# A minibinder against an archaeal pyridoxamine 5'-phosphate oxidase N-terminal domain-containing protein

The starting design was a 63-residue minibinder that lay against an archaeal pyridoxamine 5'-phosphate oxidase N-terminal domain-containing protein through a strand, a helix and several loops. All structures and binding effects described here were computed, not measured.

Target sequence: MSPVLVMREPREISPPRPMPDCWFSMTRDFASVEQQVRKKTFGILSTIDKSGRPHSTGILYGVSSPDTHFALYILAGANYVKVRNIRRDPRVSLVVTFPRYYLRFVPASYVMFRGTAEILPFDDHDGRAAFQGSRILRMNLNMDVDSKNLVFIRIRPEPHVVCYGLGIGLMEFRNHPENAGYSVTIPASRL

Starting design: GKIKYKNIEKIDAVLEDGILTLDLAYRDGDEIKDHTIKADANNLDKGLSKDEKQVVLQFLIFS

This is the structural model for those sequences.
């Protein structure tokens, strides 16, 4: 069985009647962006296939300890497409989305990391620690599968992190949509 | 149910508006049965049975 995730465009819908629920002002720096990324577990990983084309799939990620160099960890099957691609070419991107449940006419906010990935064994201490951060990640770590078939993917991002919509209120977005896109820089001490 | 990832013969997966939908065909004895899992991709801990969570988690690992 070789399952494939198909991503569809969101349906276009009328604006919701309720007020926006989560778009408050935040500082546009890496510390604030990291705080939001740590609240999510699902992302879209893009890798480079053998023909040089992008390949994208849904994944769960854990984040390194805030006391250490910033990295994202993904648990994956050892011989699956994303892992084979990374062994060939370590360049990756990871997109984490932040849906606006009450504002369907507004695109979801997101954070995009570009960086390089490394394949680590399943017993990697830092990978396993990154998967302690929520119940669903702990369940993922402790599944009844043969651990010889599992590896970690560790992503080390480039310093510049692309953000769209995160921390932009509805009125600011409406009046100044050009402010929605920005980047933050990972401090050198966290690289 | 008796839905286990090892018994699934087909998965059709769609992500739309943050909702992950898995349409499954799985073997239950001599029969092939259909089942649909819908879950918030960022809140997989809610609204799913334990077996359904295991299927989703394994799908994400092995896809």
């Amino acid at each position: 069985m070789s399952p494939v995730l198909v991503m569809r465009e969101p349906r276009e819908i009328s604006p919701p009647r309720p007020m926006p629920d989560c778009w408050f002002s935040m500082t546009r720096d890496f510390a604030s962006v990291e705080q939001q990324v740590r609240k999510k577990t699902f992302g879209i990983l893009s890798t480079i296939d053998k023909s040089g084309r992008p390949h994208s799939t849904g994944i769960l990620y854990g984040v390194s300890s805030p006391d250490t160099h910033f990295a994202l960890y993904i648990l994956a099957g050892a011989n699956y497409v994303k892992v084979r691609n990374i062994r060939r070419d370590p360049r990756v991107s990871l997109v984490v989305t932040f849906p606006r449940y009450y504002l369907r006419f507004v695109p979801a906010s997101y954070v995009m990391f570009r960086g390089t990935a490394e394949i680590l064994p399943f017993d990697d201490h830092d990978g396993r620690a990154a998967f302690q951060g929520s119940r669903i990640l702990r369940m993922n770590l402790n599944m009844d599968v043969d651990s010889k078939n599992l590896v970690f993917i560790r992503i080390r991002p480039e310093p510049h992190v692309v953000c769209y919509g995160l921390g932009i209120g509805l009125m600011e977005f409406r009046n100044h949509p050009e402010n929605a896109g920005y980047s933050v820089t990972i401090p050198a001490s966290r690289l | 149910g008796k839905i286990k990832y090892k018994n699934i013969e087909k998965i059709d997966a769609v992500l739309e508006d943050g909702i992950l939908t898995l349409d499954l065909a799985y073997r239950d004895g001599d029969e092939i049965k259909d089942h649909t899992i819908k879950a918030d991709a960022n809140n997989l801990d809610k609204g799913l049975s334990k077996d359904e969570k295991q299927v989703v988690l394994q799908f994400l690992i092995f896809s």

Residues belong to the binder unless marked as the target's. In the first strand, A13 and L15 paired with the backbone of target V6 and R8. Loop residues A41 and N42 sat beside target F42, and D45 formed a salt bridge with target R135. The helix placed L57, L60, I61 and F62 on a largely hydrophobic surface that included target L60, L75, Y80, I136, M139 and M143.

## 1. N7D + D45L

N7D + D45L gave a predicted loss against the starting design. Loop position 7 had no lasting target contact with either residue. Leucine at 45 rested on target I136 and M139 but gave up the salt bridge to target R135, while N42 traded its hydrogen bonds to the target backbone for others. The new packing may not have repaid these polar changes.

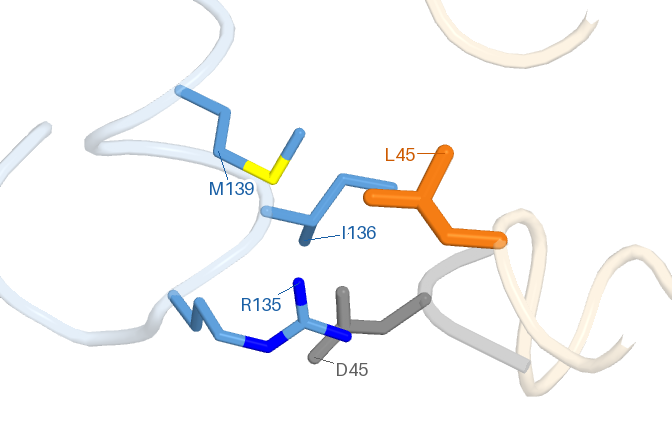
D45L beside target R135, I136 and M139, with the old side chain gray, the new one orange and target residues blue. In every panel, a dashed line is a polar contact in that particular model; the text counts only contacts that most of the models share.

## 2. I8F + Q54I

I8F + Q54I produced a large predicted loss. Loop residue I8 had touched target M1, and helix residue Q54 had lain against target M143. The design could not be placed reliably, so no new contacts explained the result, although β-branched isoleucine generally suits a helix less well than glutamine.

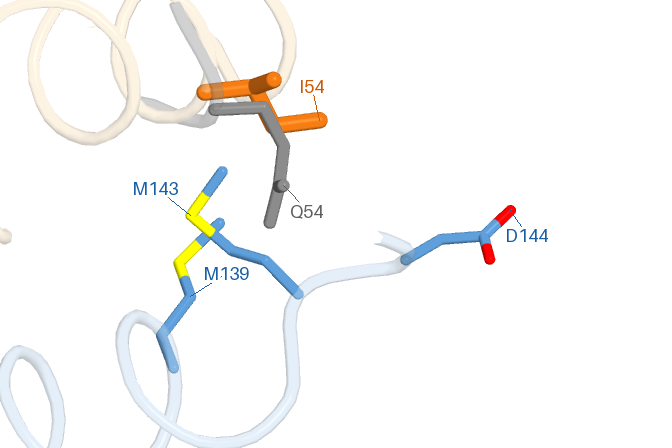
Q54I with target M139, M143 and D144.

## 3. A41S + L60R

With A41S + L60R, the predicted loss was large and the binding mode uncertain. A41 had met target F42, and binder L60 had covered target G58 and L60. Both mutations brought polar groups to nonpolar contacts, and burying the charge of arginine would plausibly be costly.

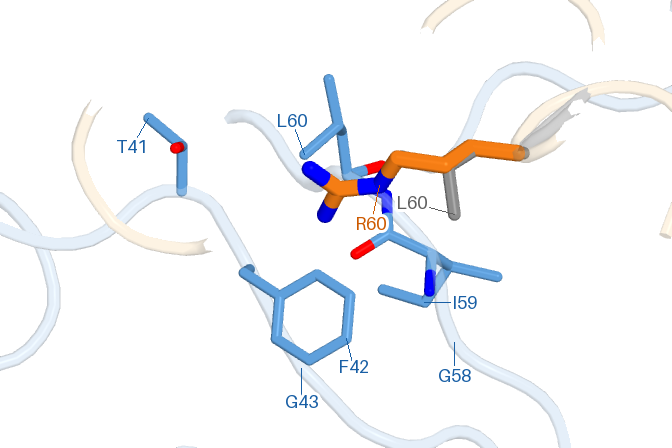
L60R laid onto the earlier design's pose, near target F42, G58 and L60.

## 4. N42Y + Q54L

N42Y + Q54L led to a large predicted loss, with no dependable placement. N42 had hydrogen-bonded to the backbone of target T41 and F42, a close fit that a bulky tyrosine might not reproduce. Leucine also removed the amide at 54, beside target M143, so either mutation could have been responsible.

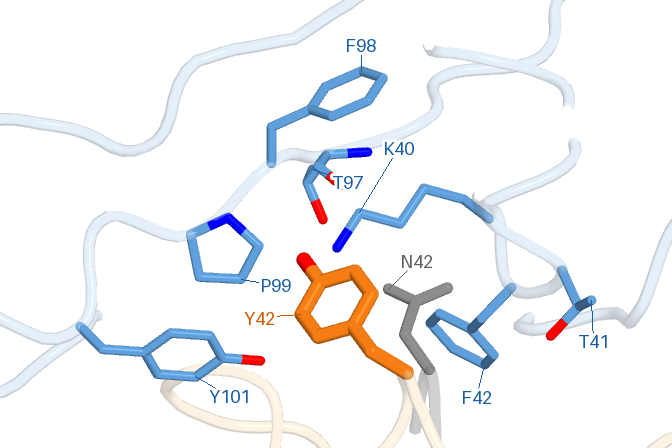
N42Y overlaid on the earlier design's pose, among target K40, T41, F42 and P99.

## 5. V14E + F62L

V14E + F62L registered a predicted loss. In the strand, valine had packed against target R8, whereas glutamate only grazed it despite its complementary charge. Leucine at 62 kept target Y80 but no longer reached target G77 or L150. Thinner packing at both sites was a plausible cause.

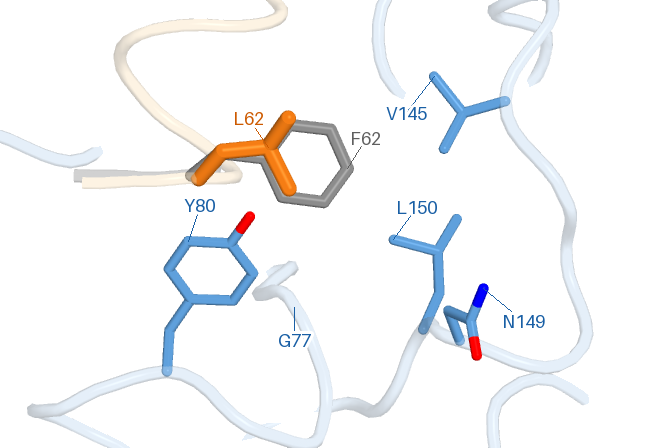
F62L near target G77, Y80 and L150.

## 6. A13F + F62L

For A13F + F62L, the outcome was a large predicted loss without a well-defined complex. A13 had sat against target L5 while pairing with the backbone of target V6. Since design 5 had stayed docked with F62L, suspicion fell on an aromatic ring crowding the paired strands, though A13F was not tested alone.

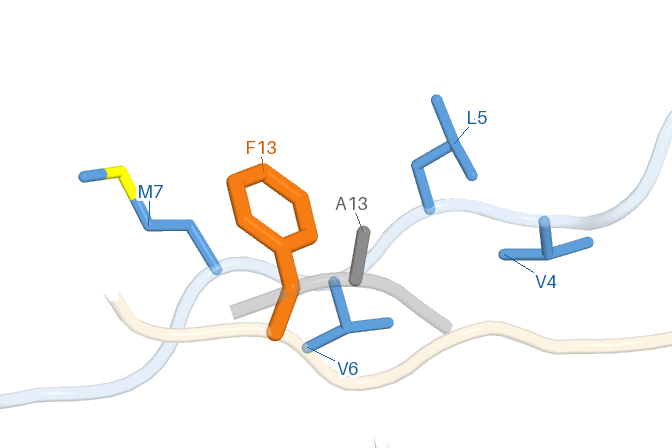
A13F alongside target V4, L5, V6 and M7.

## 7. G18Q + I61V

G18Q + I61V brought a predicted gain. Loop residue G18 had made no stable contact, but glutamine hydrogen-bonded to target T97 and leaned on target P99. The smaller valine at 61 let go of target N140 while retaining target L75, A76 and M143 and the backbone hydrogen bond to target G77. Elsewhere, F62 reached target V145, and N42 lost its contacts with target K40, T41 and F42.

The added loop contacts, a closer helix fit or both may have helped. Both mutations were carried forward in the best design so far.

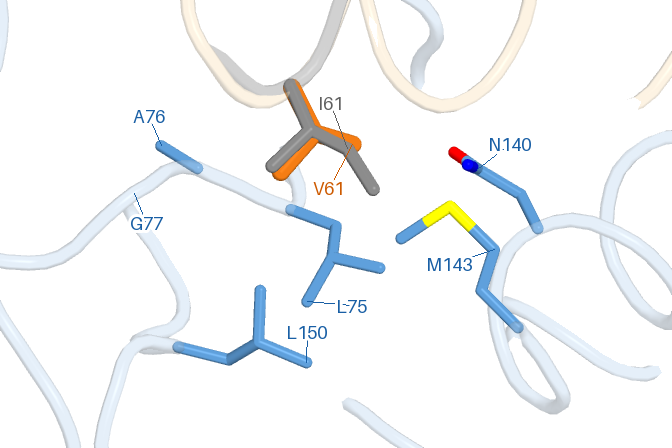
I61V with target L75, A76, G77, N140 and M143.

## 8. Q54F + V61M

Q54F + V61M showed a large predicted loss relative to design 7. Phenylalanine packed against target M139 and M143, which glutamine had only brushed. Methionine at 61 kept target L75 and G77 but exchanged target A76 and M143 for target L150, and F62 lost target V145. The longer side chain may have fitted poorly where compact valine had sat.

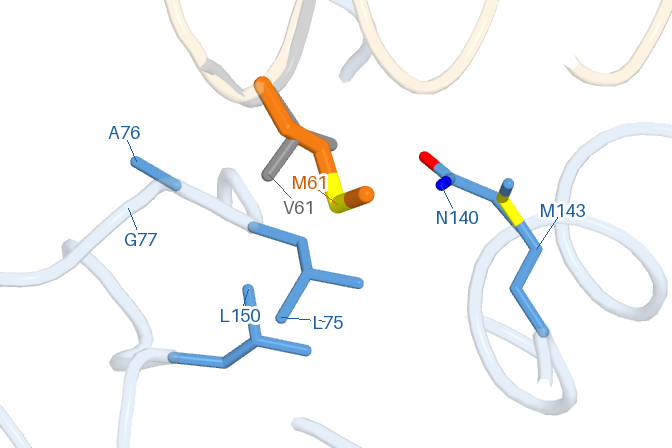
V61M among target L75, A76, M143 and L150.

## 9. L57V + F62V

L57V + F62V resulted in a large predicted loss and no trustworthy pose. L57 had contacted target M139 and N140, while F62 had spanned target G77, Y80, V145 and L150. The valines shortened both side chains and may also have weakened the helix presenting them.

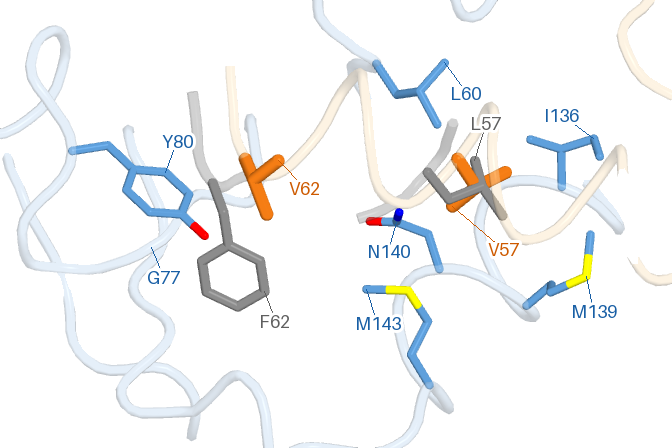
L57V + F62V with target G77, Y80, M139 and N140.

## 10. D40E + F62S

D40E + F62S left predicted binding essentially unchanged, and neither mutation was kept. Glutamate at strand position 40 lost the hydrogen bond to target Y101, and serine at 62 touched only target Y80. N42 regained its original contacts, perhaps in compensation. An aromatic ring at 62 thus appeared dispensable here.

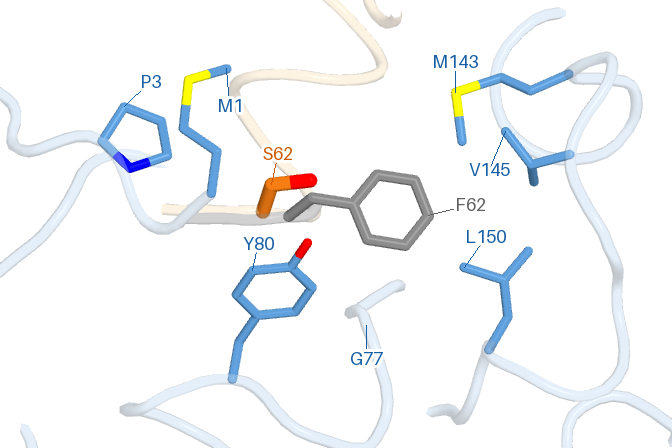
F62S near target G77, Y80, V145 and L150.

## 11. D45W + F62M

D45W + F62M incurred a large predicted loss, and the binder adopted a different pose. D45 had paired with target R135 and touched target I136, whereas tryptophan merely skimmed target Y102. Residue 62 moved from the patch around target Y80 to target F24, M26 and Q36. Replacing a salt bridge with a bulky ring may have helped unseat the binder.

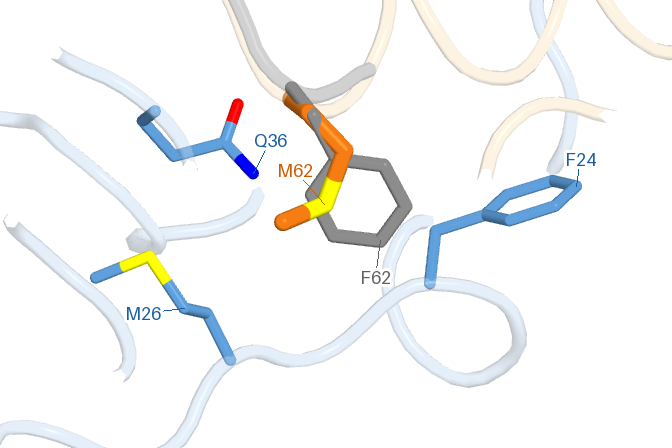
F62M beside target F24, M26 and Q36, with the old binder laid onto the new pose.

## 12. G1Q + F62K

G1Q + F62K yielded a predicted gain over design 7. Position 1 made no persistent contact before or after. Lysine at 62 kept target Y80 and met target P3, relinquishing target G77, V145 and L150. Along the helix, Q54 settled on target M143, F59 reached target V4, and the backbone of binder L60 hydrogen-bonded to target K82. D40 lost its bond to target Y101.

Lysine can pack through its methylene groups while exposing its charge, which may have suited this site, though its effect was not isolated. This became the best design so far, with both mutations retained.

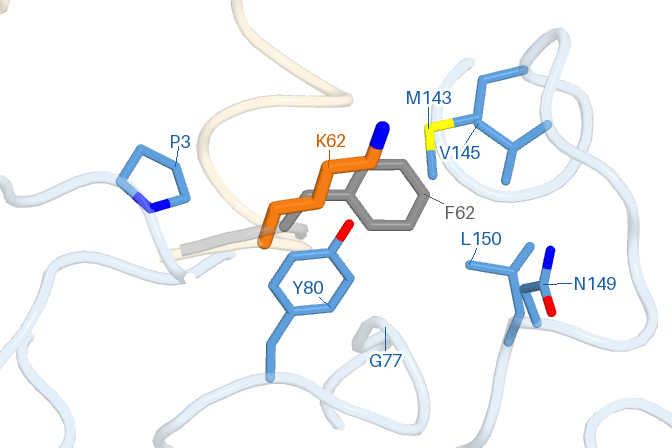
F62K with target P3, G77, Y80, V145 and L150.

## 13. E16A + L57S

E16A + L57S suffered a large predicted loss against design 12 and could not be docked with confidence. E16 had lain along target R8 and P10, and L57 across target I136, M139 and N140. Shortening both probably stripped packing from the strand and helix at once.

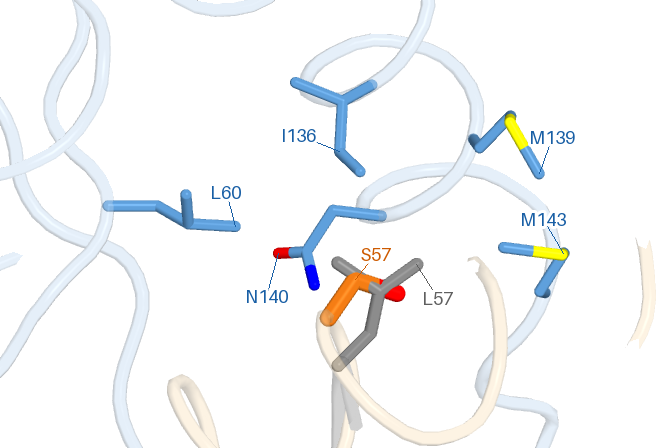
L57S facing target I136, M139 and N140.

## 14. V61A + K62F

After V61A + K62F came a large predicted loss and an unresolved pose. V61 had packed against target L75, A76 and M143, and K62 against target P3 and Y80. Because design 7 had accommodated F62, the likelier explanation was that alanine underfilled the site at 61.

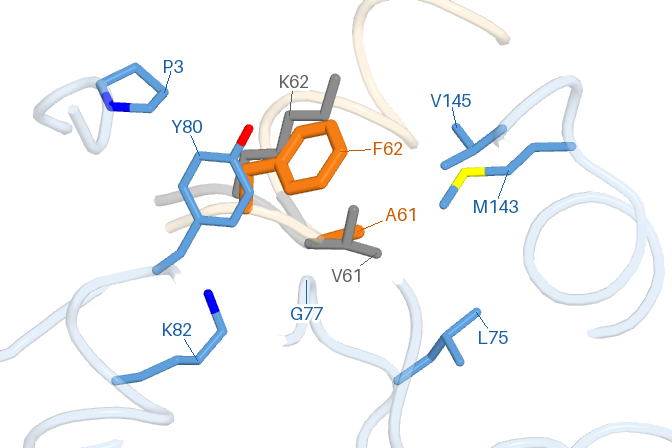
V61A + K62F superimposed on the earlier design's pose, with target P3, L75, Y80 and M143.

## 15. V14T + Q54F

V14T + Q54F gave a large predicted loss, leaving no reliable complex. Threonine added a hydroxyl where valine had met target R8, and phenylalanine replaced glutamine against target M143. Every design with a hydrophobic replacement at 54 had fared badly, suggesting a preference for glutamine, but each had carried a second mutation.

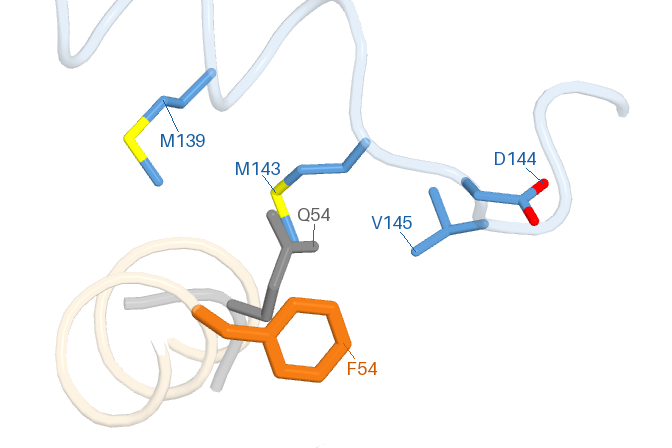
Q54F near target M139, M143, D144 and V145.

## 16. D45N + L60Y

D45N + L60Y amounted to a large predicted loss. Neutral asparagine lost the salt bridge to target R135 and scarcely reached target I136. Tyrosine preserved the contacts of binder L60 and added target F42, yet A13 and V14 parted from target L5, V6 and R8. The larger ring may have displaced the strand, compounding the missing charge pair.

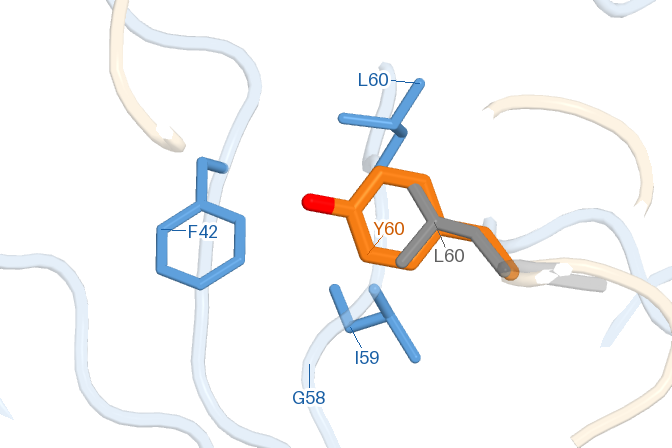
L60Y with target F42, G58, I59 and L60.

## What the target wanted from a binder

The best design overall was design 12, carrying G1Q + G18Q + I61V + F62K. It showed a large predicted gain over the start and a confidently modelled interface.

Final design: QKIKYKNIEKIDAVLEDQILTLDLAYRDGDEIKDHTIKADANNLDKGLSKDEKQVVLQFLVKS

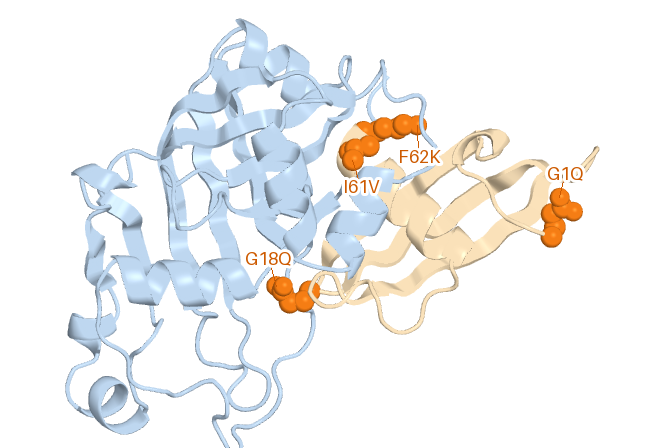
The whole final complex, with the target pale blue, the binder pale orange and side chains that differ from the start as orange spheres.

Because mutations came in pairs, preferences at single positions remained inferences. The predictions favored a strand paired with target V6 and R8, with small A13 and nonpolar V14 and L15. On the helix, they favored closely sized aliphatic residues: leucine at 57 against target I136 and M139, leucine at 60 over target G58 and L60, and valine at 61 against target L75, A76 and M143.

Around this core, the predictions favored polar side chains: glutamine at 18 and 54, asparagine at 42, aspartate at 45 opposite target R135, and lysine at the more permissive position 62. They disfavored designs that removed the charge at 45, shortened 57, put alanine or methionine at 61 or arginine at 60, or introduced aromatic bulk at 13, 42, 54 or 60.